# Editing an antibody Fv against a PilZ domain protein

How can one antibody surface suit positive charge, negative charge and exposed hydrocarbon at once? That is the problem posed by this site on a PilZ domain-containing protein from Zooshikella, where lysine-rich strands and hydrophobic loop residues lie beside an acidic helix. All structures and outcomes here are computed, and none is measured.

Target sequence: MSEDQGIEQRRHPRRGIKWKVLIRDKAKEVVVGRTVNVSVSGALIEVSHKYNINEAVDIQIAAVYLGKKIKILSRAVVRHTVVRTSDFQIGIEFNGLKPEMAQFLDDFASGVI

Starting Fv: VH: EVQLVQSGAEVKKPGASVKVSCKASGYTFTGSDMYWVRQAPGQGLEWIGEINPDEGETNFNEKFKSRATLTVDTSTSTAYLELSSLRSEDTAVYYCARFPYFQYWGQGTLVTVSS VL: DIQMTQSPSSLSASVGDRVTITCKASQNIGGYLAWFQQKPGKAPKGLIRSASRLMSGVPSRFSGSGSGTDFTLTISSLQPEDFATYYCQQWLSSPTTFGQGTKVEIK

In silico complex, binder last:
């Protein structure tokens, strides 16, 4: 497939972008990662910490767009993990994303902006 | 529910200063920029400037840069516009509005500058 | 600075009419355009984001189109509550700039 995203059965397009992410687990440990792509429903994140599938986390994405800074905050659930040579790649699903941030991500990920 | 509630109308003499407040609720105040826009009577909308409440970083329309000050108080989720050296042409309704898309606006603050 | 020019400056129309307002940017702004409605004595209200997407709570009779430099706001069947002034705004770059406004009057 030209999209190279694997099998995505969702209605929500994904867009590649490198944004800084803060991830906080239930133990209150904060880890820094970076997005690989985002959609209105989730993100793929590179991170140095191992997370378990179905683990609940708090997410803060530091979106930078057209020189403007937007903090996208949401609860999220880890839906898949990939072990890599020096880090991990995790897919997260947003849970409780604010409507205005969902509008922004939908517009961005769909290429409308 | 996102709300932006502004301070009340002001009447000022030329040469004075005015400080307009904009109290935000219903979202993470530090998560996006606050914009200030004004509208003189019978005129269109004019951008004054913007402030990032997290870092305090500001950007101004050059027309206002020497007279406008933007500040925030994150403990009260309140943004402030101060405009100094007022002239009669500064008579306008002043609005705060939130990025992105400016979906949410304050109710406006009428500032009247007259002798 | 990116200048935004609206046409017409004002218009009169009847309830039920199709109304079209245009906005032209002085340079390519892609889809980074918003439309607002302002009724007398009120703050502006968002209508359209990203050139073509309705903001929450906006009736479906409103639509936006265009990309690049030429943009259109359409009201498919004008209602009495649509008496207002309409503004376009580019947000691609600072300073964010507004069109001069289009006043829609109901006959």
């Amino acid at each position: 497939m030209s999209e190279d995203q694997g099998i995505e059965q969702r209605r929500h397009p994904r867009r590649g972008i490198k944004w800084k992410v803060l991830i906080r687990d239930k133990a209150k440990e904060v880890v820094v990662g970076r997005t690989v792509n985002v959609s209105v429903s989730g993100a793929l994140i590179e991170v140095s910490h191992k997370y378990n599938i179905n683990e609940a986390v708090d997410i803060q994405i530091a979106a930078v767009y057209l020189g403007k800074k937007i903090k996208i905050l949401s609860r999220a659930v880890v839906r898949h993990t990939v072990v890599r040579t020096s880090d991990f790649q995790i897919g997260i699903e947003f849970n409780g994303l604010k409507p205005e941030m969902a509008q922004f991500l939908d517009d961005f990920a769909s290429g409308v902006i | 529910e996102v709300q932006l509630v502004q301070s009340g109308a002001e009447v000022k003499k030329p040469g004075a200063s005015v400080k307009v407040s904009c109290k935000a609720s219903g979202y993470t105040f530090t998560g996006s920029d606050m914009y200030w826009v004004r509208q003189a009577p019978g005129q269109g909308l004019e951008w004054i400037g913007e402030i990032n409440p997290d870092e305090g970083e500001t950007n101004f329309n050059e027309k206002f840069k020497s007279r406008a000050t933007l500040t925030v108080d994150t403990s009260t989720s309140t943004a402030y516009l101060e405009l100094s050296s007022l002239r009669s042409e500064d008579t306008a309704v002043y609005y705060c509005a939130r990025f992105p898309y400016f979906q949410y606006w304050g109710q406006g603050t009428l500032v009247t500058v007259s002798s | 600075d990116i200048q935004m020019t609206q046409s017409p400056s004002s218009l009169s129309a009847s309830v039920g009419d199709r109304v079209t307002i245009t906005c032209k940017a002085s340079q390519n702004i892609g889809g980074y355009l918003a439309w607002f409605q302002q009724k007398p004595g009120k703050a502006p209200k968002g209508l359209i984001r990203s050139a073509s997407r309705l903001m929450s709570g906006v009736p479906s009779r409103f639509s936006g189109s265009g990309s690049g430099t030429d943009f259109t706001l359409t009201i498919s069947s004008l209602q009495p509550e649509d008496f207002a002034t309409y503004y376009c705004q580019q947000w691609l770059s600072s300073p964010t700039t507004f069109g001069q406004g289009t006043k829609v009057e109901i006959k």

HC and LC mark the binder's heavy and light chains, and residues without either prefix belong to the target. Numbering is sequential along each chain. Each variant is made from the running best and compared with it.

## LC S to L at position 56

Q: What happens when S becomes L at LC position 56, in CDR-L2?

A: Predicted affinity increases, and this variant becomes the running best. Serine only grazes Q103, whereas leucine rests against both P99 and Q103 on the helix. HC P100 also gains contact with F104. The larger nonpolar side chain probably covers surface that serine leaves open.

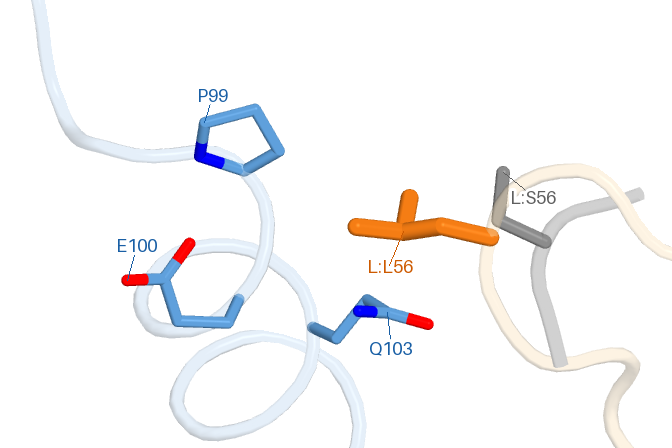
LC S to L at position 56 near P99, E100 and Q103, with the old side chain gray, the new one orange and target residues blue. Throughout, dashed lines are the polar contacts of just the one model drawn; the text goes by what most predictions agree on, which may be fewer bonds.

## HC N to K at position 52

Q: Does N to K at HC position 52, in CDR-H2, help or hurt?

A: It is expected to hurt and is dropped. Asparagine brushes K69, while lysine finds no lasting partner. Placing a positive charge near a target lysine plausibly causes repulsion.

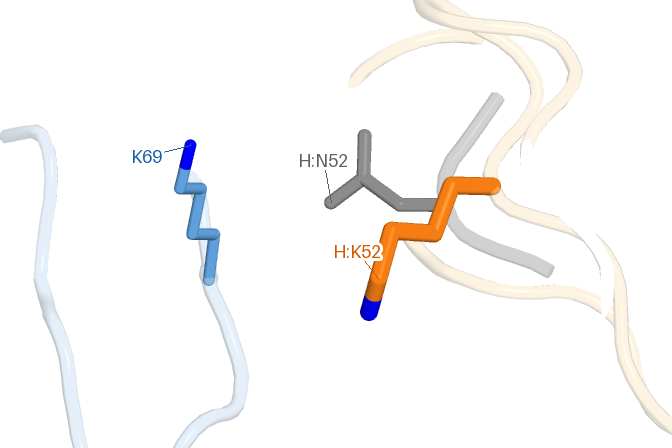
HC N to K at position 52, shown with K69.

## LC Y to H at position 32

Q: How does Y to H at LC position 32, in CDR-L1, fare?

A: It is far superior by the score and becomes the running best. Like tyrosine, histidine hydrogen-bonds to Y65 and lies against Y65, L66 and I113. Elsewhere, HC E55 loses its packing against K69, and LC R49 its hydrogen bond to Q103. These contacts do not explain the gain, though the smaller ring may fit more comfortably.

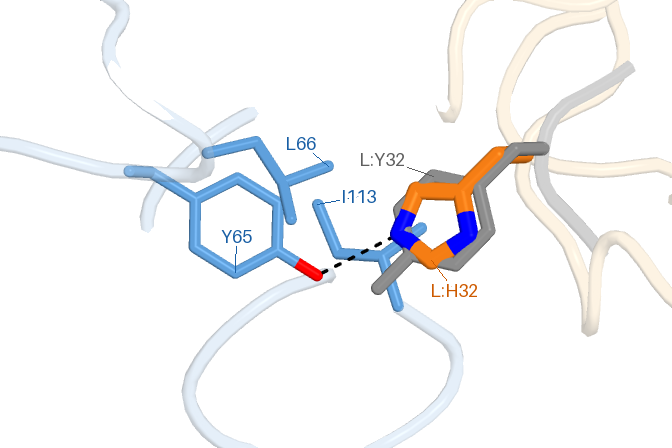
LC Y to H at position 32 among Y65, L66 and I113.

## HC S to F at position 32

Q: What follows from S to F at HC position 32, in CDR-H1?

A: Predicted affinity hardly moves, so the running best stays. Serine skims K69 and M101, while phenylalanine settles against I70 and M101, and nearby HC residues gain packing with K68 and K71. However, HC Y35 loses its hydrogen bond to K68, and the salt bridges from HC D54 to K71 and HC E57 to K69 disappear. The gains and losses may cancel.

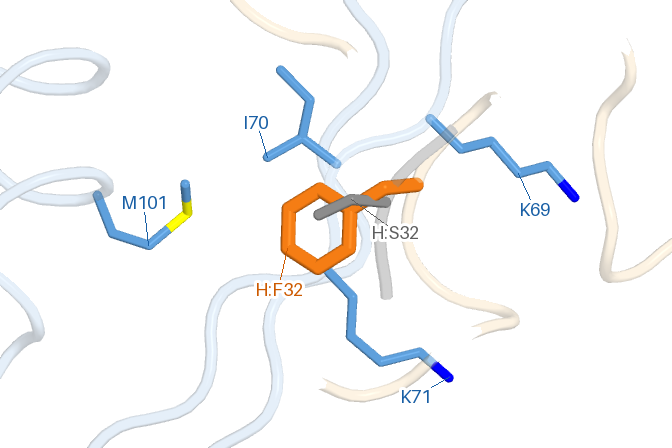
HC S to F at position 32 with K69, I70, K71 and M101.

## HC E to D at position 55

Q: What is the effect of E to D at HC position 55, in CDR-H2?

A: The variant is about level by the score and is not kept. Either acid forms a salt bridge with K69, whose flexible side chain can presumably accommodate both lengths.

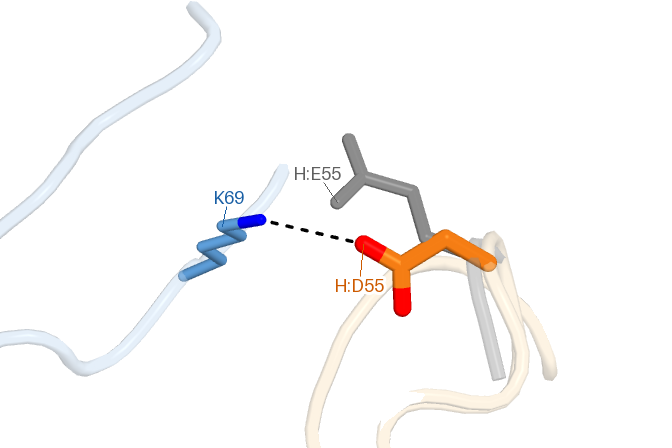
HC E to D at position 55 beside K69.

## LC H to L at position 32

Q: How does H to L at LC position 32 compare?

A: Predicted affinity decreases sharply, and histidine stays. Leucine still touches Y65 and I113 but cannot hydrogen-bond to Y65. Both this residue and LC W91 also lose contact with L66. Hydrophobic bulk alone seems insufficient here.

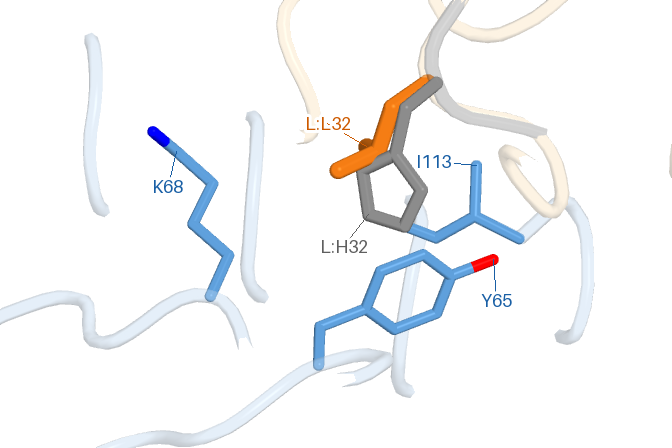
LC H to L at position 32 with Y65, K68 and I113, the old binder overlaid on the new pose.

## LC L to I at position 56

Q: What does L to I at LC position 56 do?

A: It is expected to make little difference, so leucine remains. Isoleucine covers P99 and Q103 as leucine does, suggesting that nonpolar size matters more here than branching.

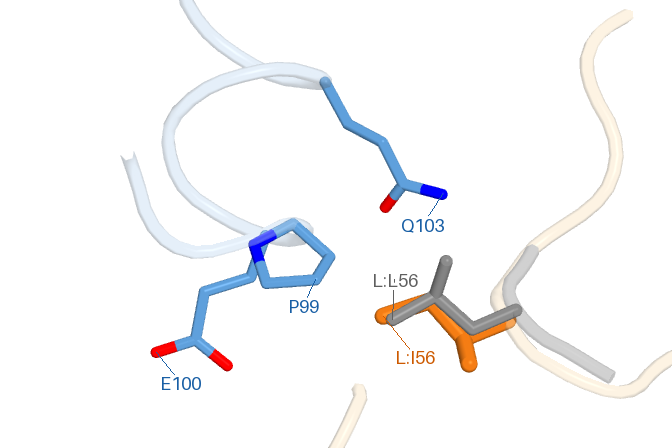
LC L to I at position 56 near P99, E100 and Q103.

## LC G to N at position 31

Q: Where does G to N at LC position 31, in CDR-L1, leave the design?

A: The variant is comparable by the score and is set aside. Glycine is in faint contact with V112 and I113. Asparagine leans on V112 and hydrogen-bonds to its backbone, but that bond may only replace one with water.

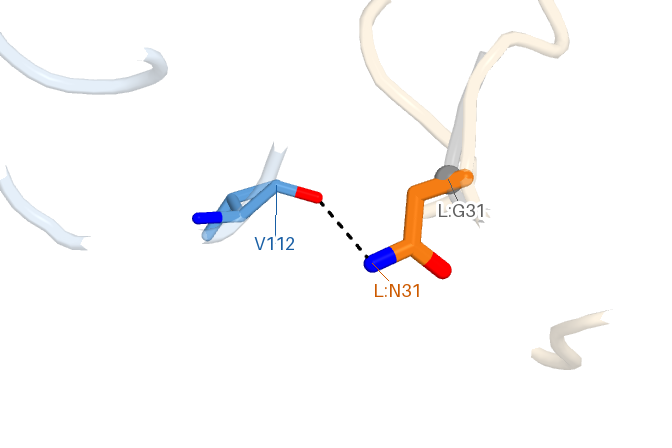
LC G to N at position 31 beside V112.

## LC H to W at position 32

Q: What happens with H to W at LC position 32?

A: This edit is expected to hurt badly and is discarded. Tryptophan touches Y65, L66 and I113 and also reaches K68, but the hydrogen bond to Y65 is gone. LC W91 and LC L92 gain backbone hydrogen bonds with K68, while LC W91 loses Y65 and L66, and HC Y35 loses its bond to K68. The large ring appears to disturb its neighbours. Taken together, the residues tried here point to a need for both compactness and a bond to Y65.

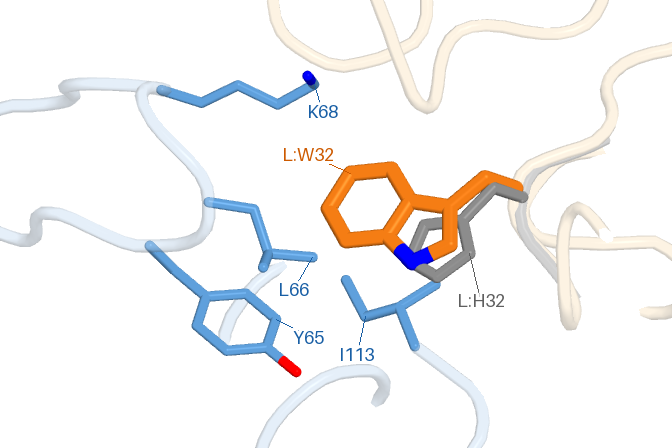
LC H to W at position 32 among Y65, L66, K68 and I113.

## HC R to N at position 98

Q: How does R to N at HC position 98, at the base of CDR-H3, turn out?

A: Predicted affinity is essentially unchanged, and the edit is not adopted. Arginine's salt bridge with E100 vanishes, and asparagine makes no persistent contact. The bridge apparently contributes little, perhaps because water competes for both charges.

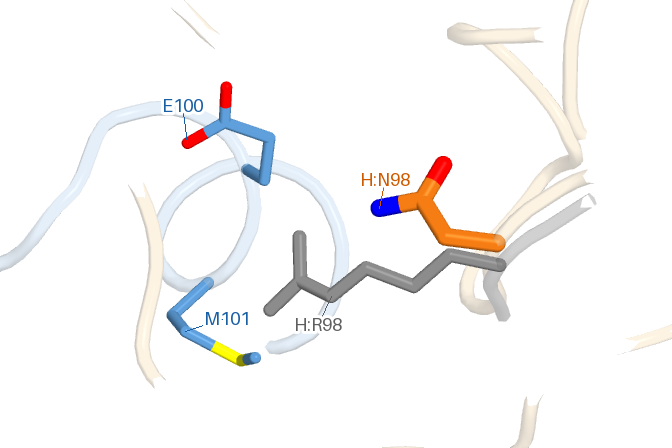
HC R to N at position 98 with E100 and M101.

## HC R to Y at position 98

Q: What about R to Y at HC position 98?

A: The variant ties, roughly, by the score, and arginine stays. Tyrosine lies against E100 in place of the salt bridge. Charged, small polar and aromatic residues all fare alike, so this position seems tolerant.

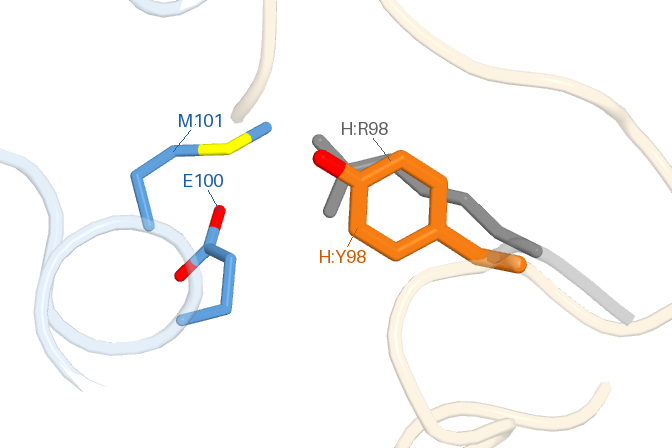
HC R to Y at position 98 with E100 and M101.

## HC D to R at position 33

Q: What comes of D to R at HC position 33, in CDR-H1?

A: The variant is far inferior by the score and is rejected. Aspartate sits at the fringe of K68 and K69. Arginine instead hydrogen-bonds to the backbone of G96, and the binding pose moves. HC E57 loses its salt bridge with K69, HC F99 leaves K68, and LC H32 leaves L66. A long, positive side chain facing these lysines probably forces the rearrangement.

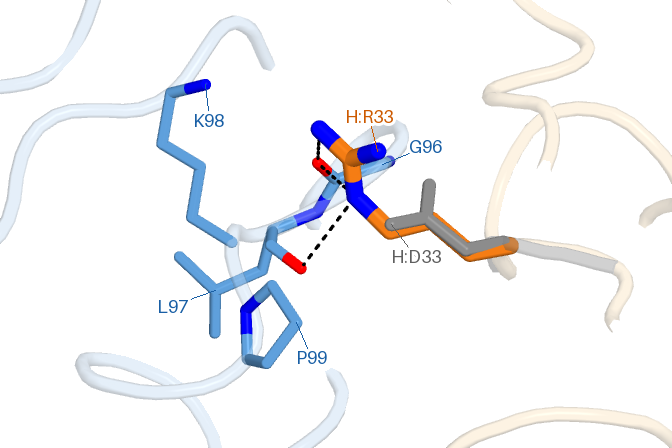
HC D to R at position 33 with G96, L97, K98 and P99, the old binder overlaid on the new pose.

## HC T to D at position 30

Q: Does T to D at HC position 30, in CDR-H1, alter the prediction?

A: It is expected neither to help nor to hurt appreciably, and threonine is retained. A glancing contact with K71 becomes a salt bridge. HC D54 already pairs with that lysine, so another acid may be redundant.

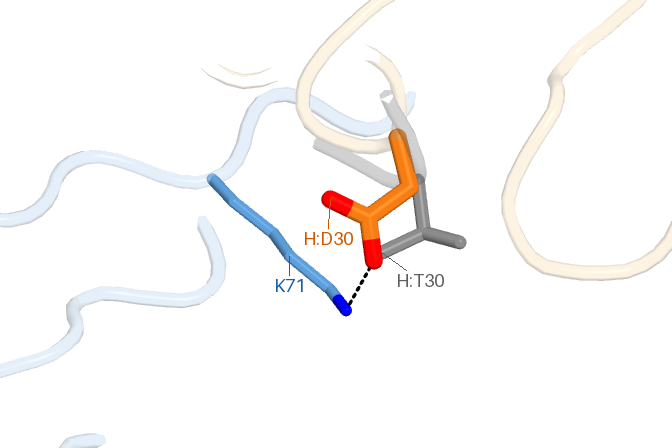
HC T to D at position 30 beside K71.

## LC R to Y at position 53

Q: How does the design respond to R to Y at LC position 53, in CDR-L2?

A: Predicted affinity decreases greatly, so arginine stays. Tyrosine preserves the contact with V112 but gives up the salt bridges to D106 and D107. Unlike the pairing with E100, charge matching at these adjacent aspartates appears to matter a great deal.

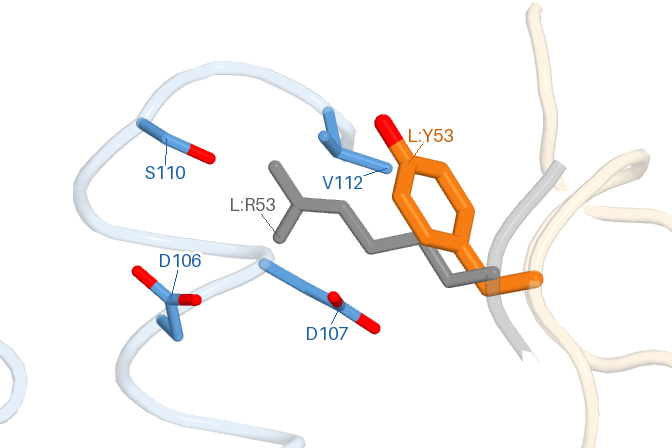
LC R to Y at position 53 with D106, D107, S110 and V112.

## HC F to L at position 99

Q: What results from F to L at HC position 99, in CDR-H3?

A: The variant is inferior by the score and is not carried forward. Phenylalanine lies against K68 and I70, whereas leucine holds no consistent contact, and LC L56 comes away from P99 and Q103. New polar links form from HC T30 to K71, HC E50 to K68, and HC Y101 to the backbone of Q103. They apparently cannot make up for the lost packing.

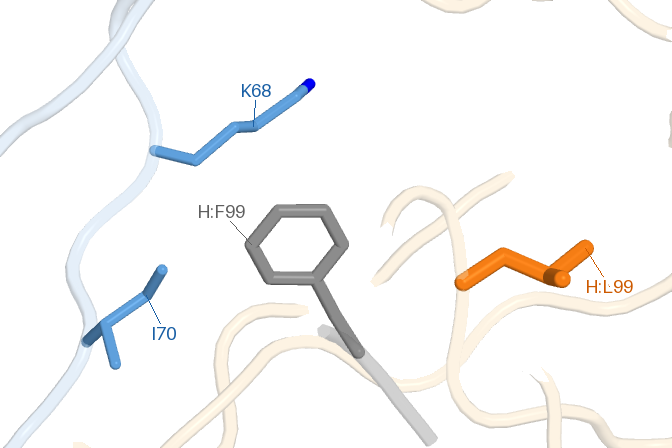
HC F to L at position 99 with K68 and I70.

## HC G to F at position 31

Q: How does G to F at HC position 31, in CDR-H1, fare?

A: Predicted affinity stays about the same, and the running best stands. The backbone-to-backbone hydrogen bond with K71 survives, and the ring adds contact with K71 and L73. HC D33 gains packing and a backbone bond with K69, and HC F99 reaches F104, but HC Y35 loses its bond to K68. That loss may offset the additions.

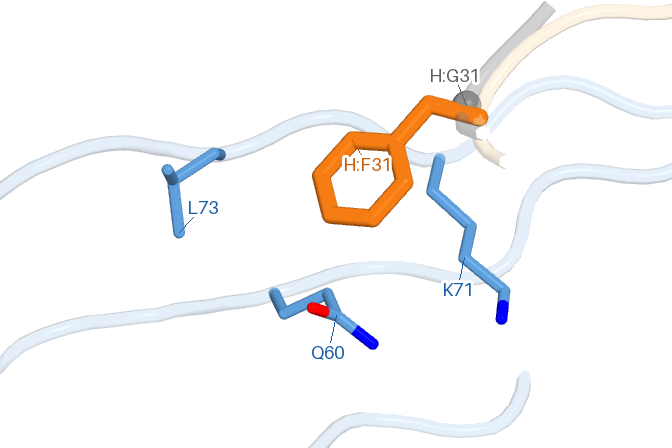
HC G to F at position 31 with Q60, K71 and L73.

## The resulting design

The best design overall carries LC S to L at position 56 and LC Y to H at position 32. It is far superior to the start by the score, and its interface is predicted with confidence.

Final Fv: VH: EVQLVQSGAEVKKPGASVKVSCKASGYTFTGSDMYWVRQAPGQGLEWIGEINPDEGETNFNEKFKSRATLTVDTSTSTAYLELSSLRSEDTAVYYCARFPYFQYWGQGTLVTVSS VL: DIQMTQSPSSLSASVGDRVTITCKASQNIGGHLAWFQQKPGKAPKGLIRSASRLMLGVPSRFSGSGSGTDFTLTISSLQPEDFATYYCQQWLSSPTTFGQGTKVEIK

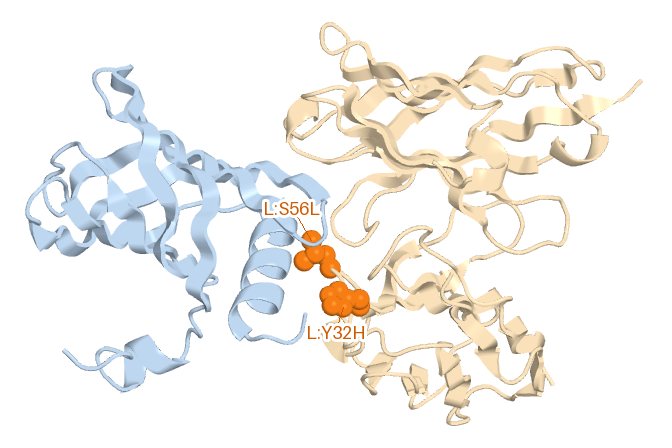
The whole final complex, with the target pale blue, the binder pale orange and the side chains that differ from the start as orange spheres.

## What this target wants from a binder

The predictions favor a compact, hydrogen-bonding ring at LC position 32, facing Y65, L66 and I113. Histidine does best, well ahead of tyrosine, leucine or tryptophan. Along the helix, they favor arginine at LC position 53 for D106 and D107, and leucine or isoleucine at LC position 56 over P99 and Q103. At HC position 99, phenylalanine suits K68 and I70 better than leucine does.

Opposite the lysine-rich strand, the modelled interface uses acids: HC D54 for K71, and HC E55 and HC E57 for K69. The predictions argue against positive residues at HC positions 33 and 52, and against removing the charge at LC position 53. HC position 98 is permissive, and extra contacts from HC positions 30 to 32 or LC position 31 bring no clear predicted gain.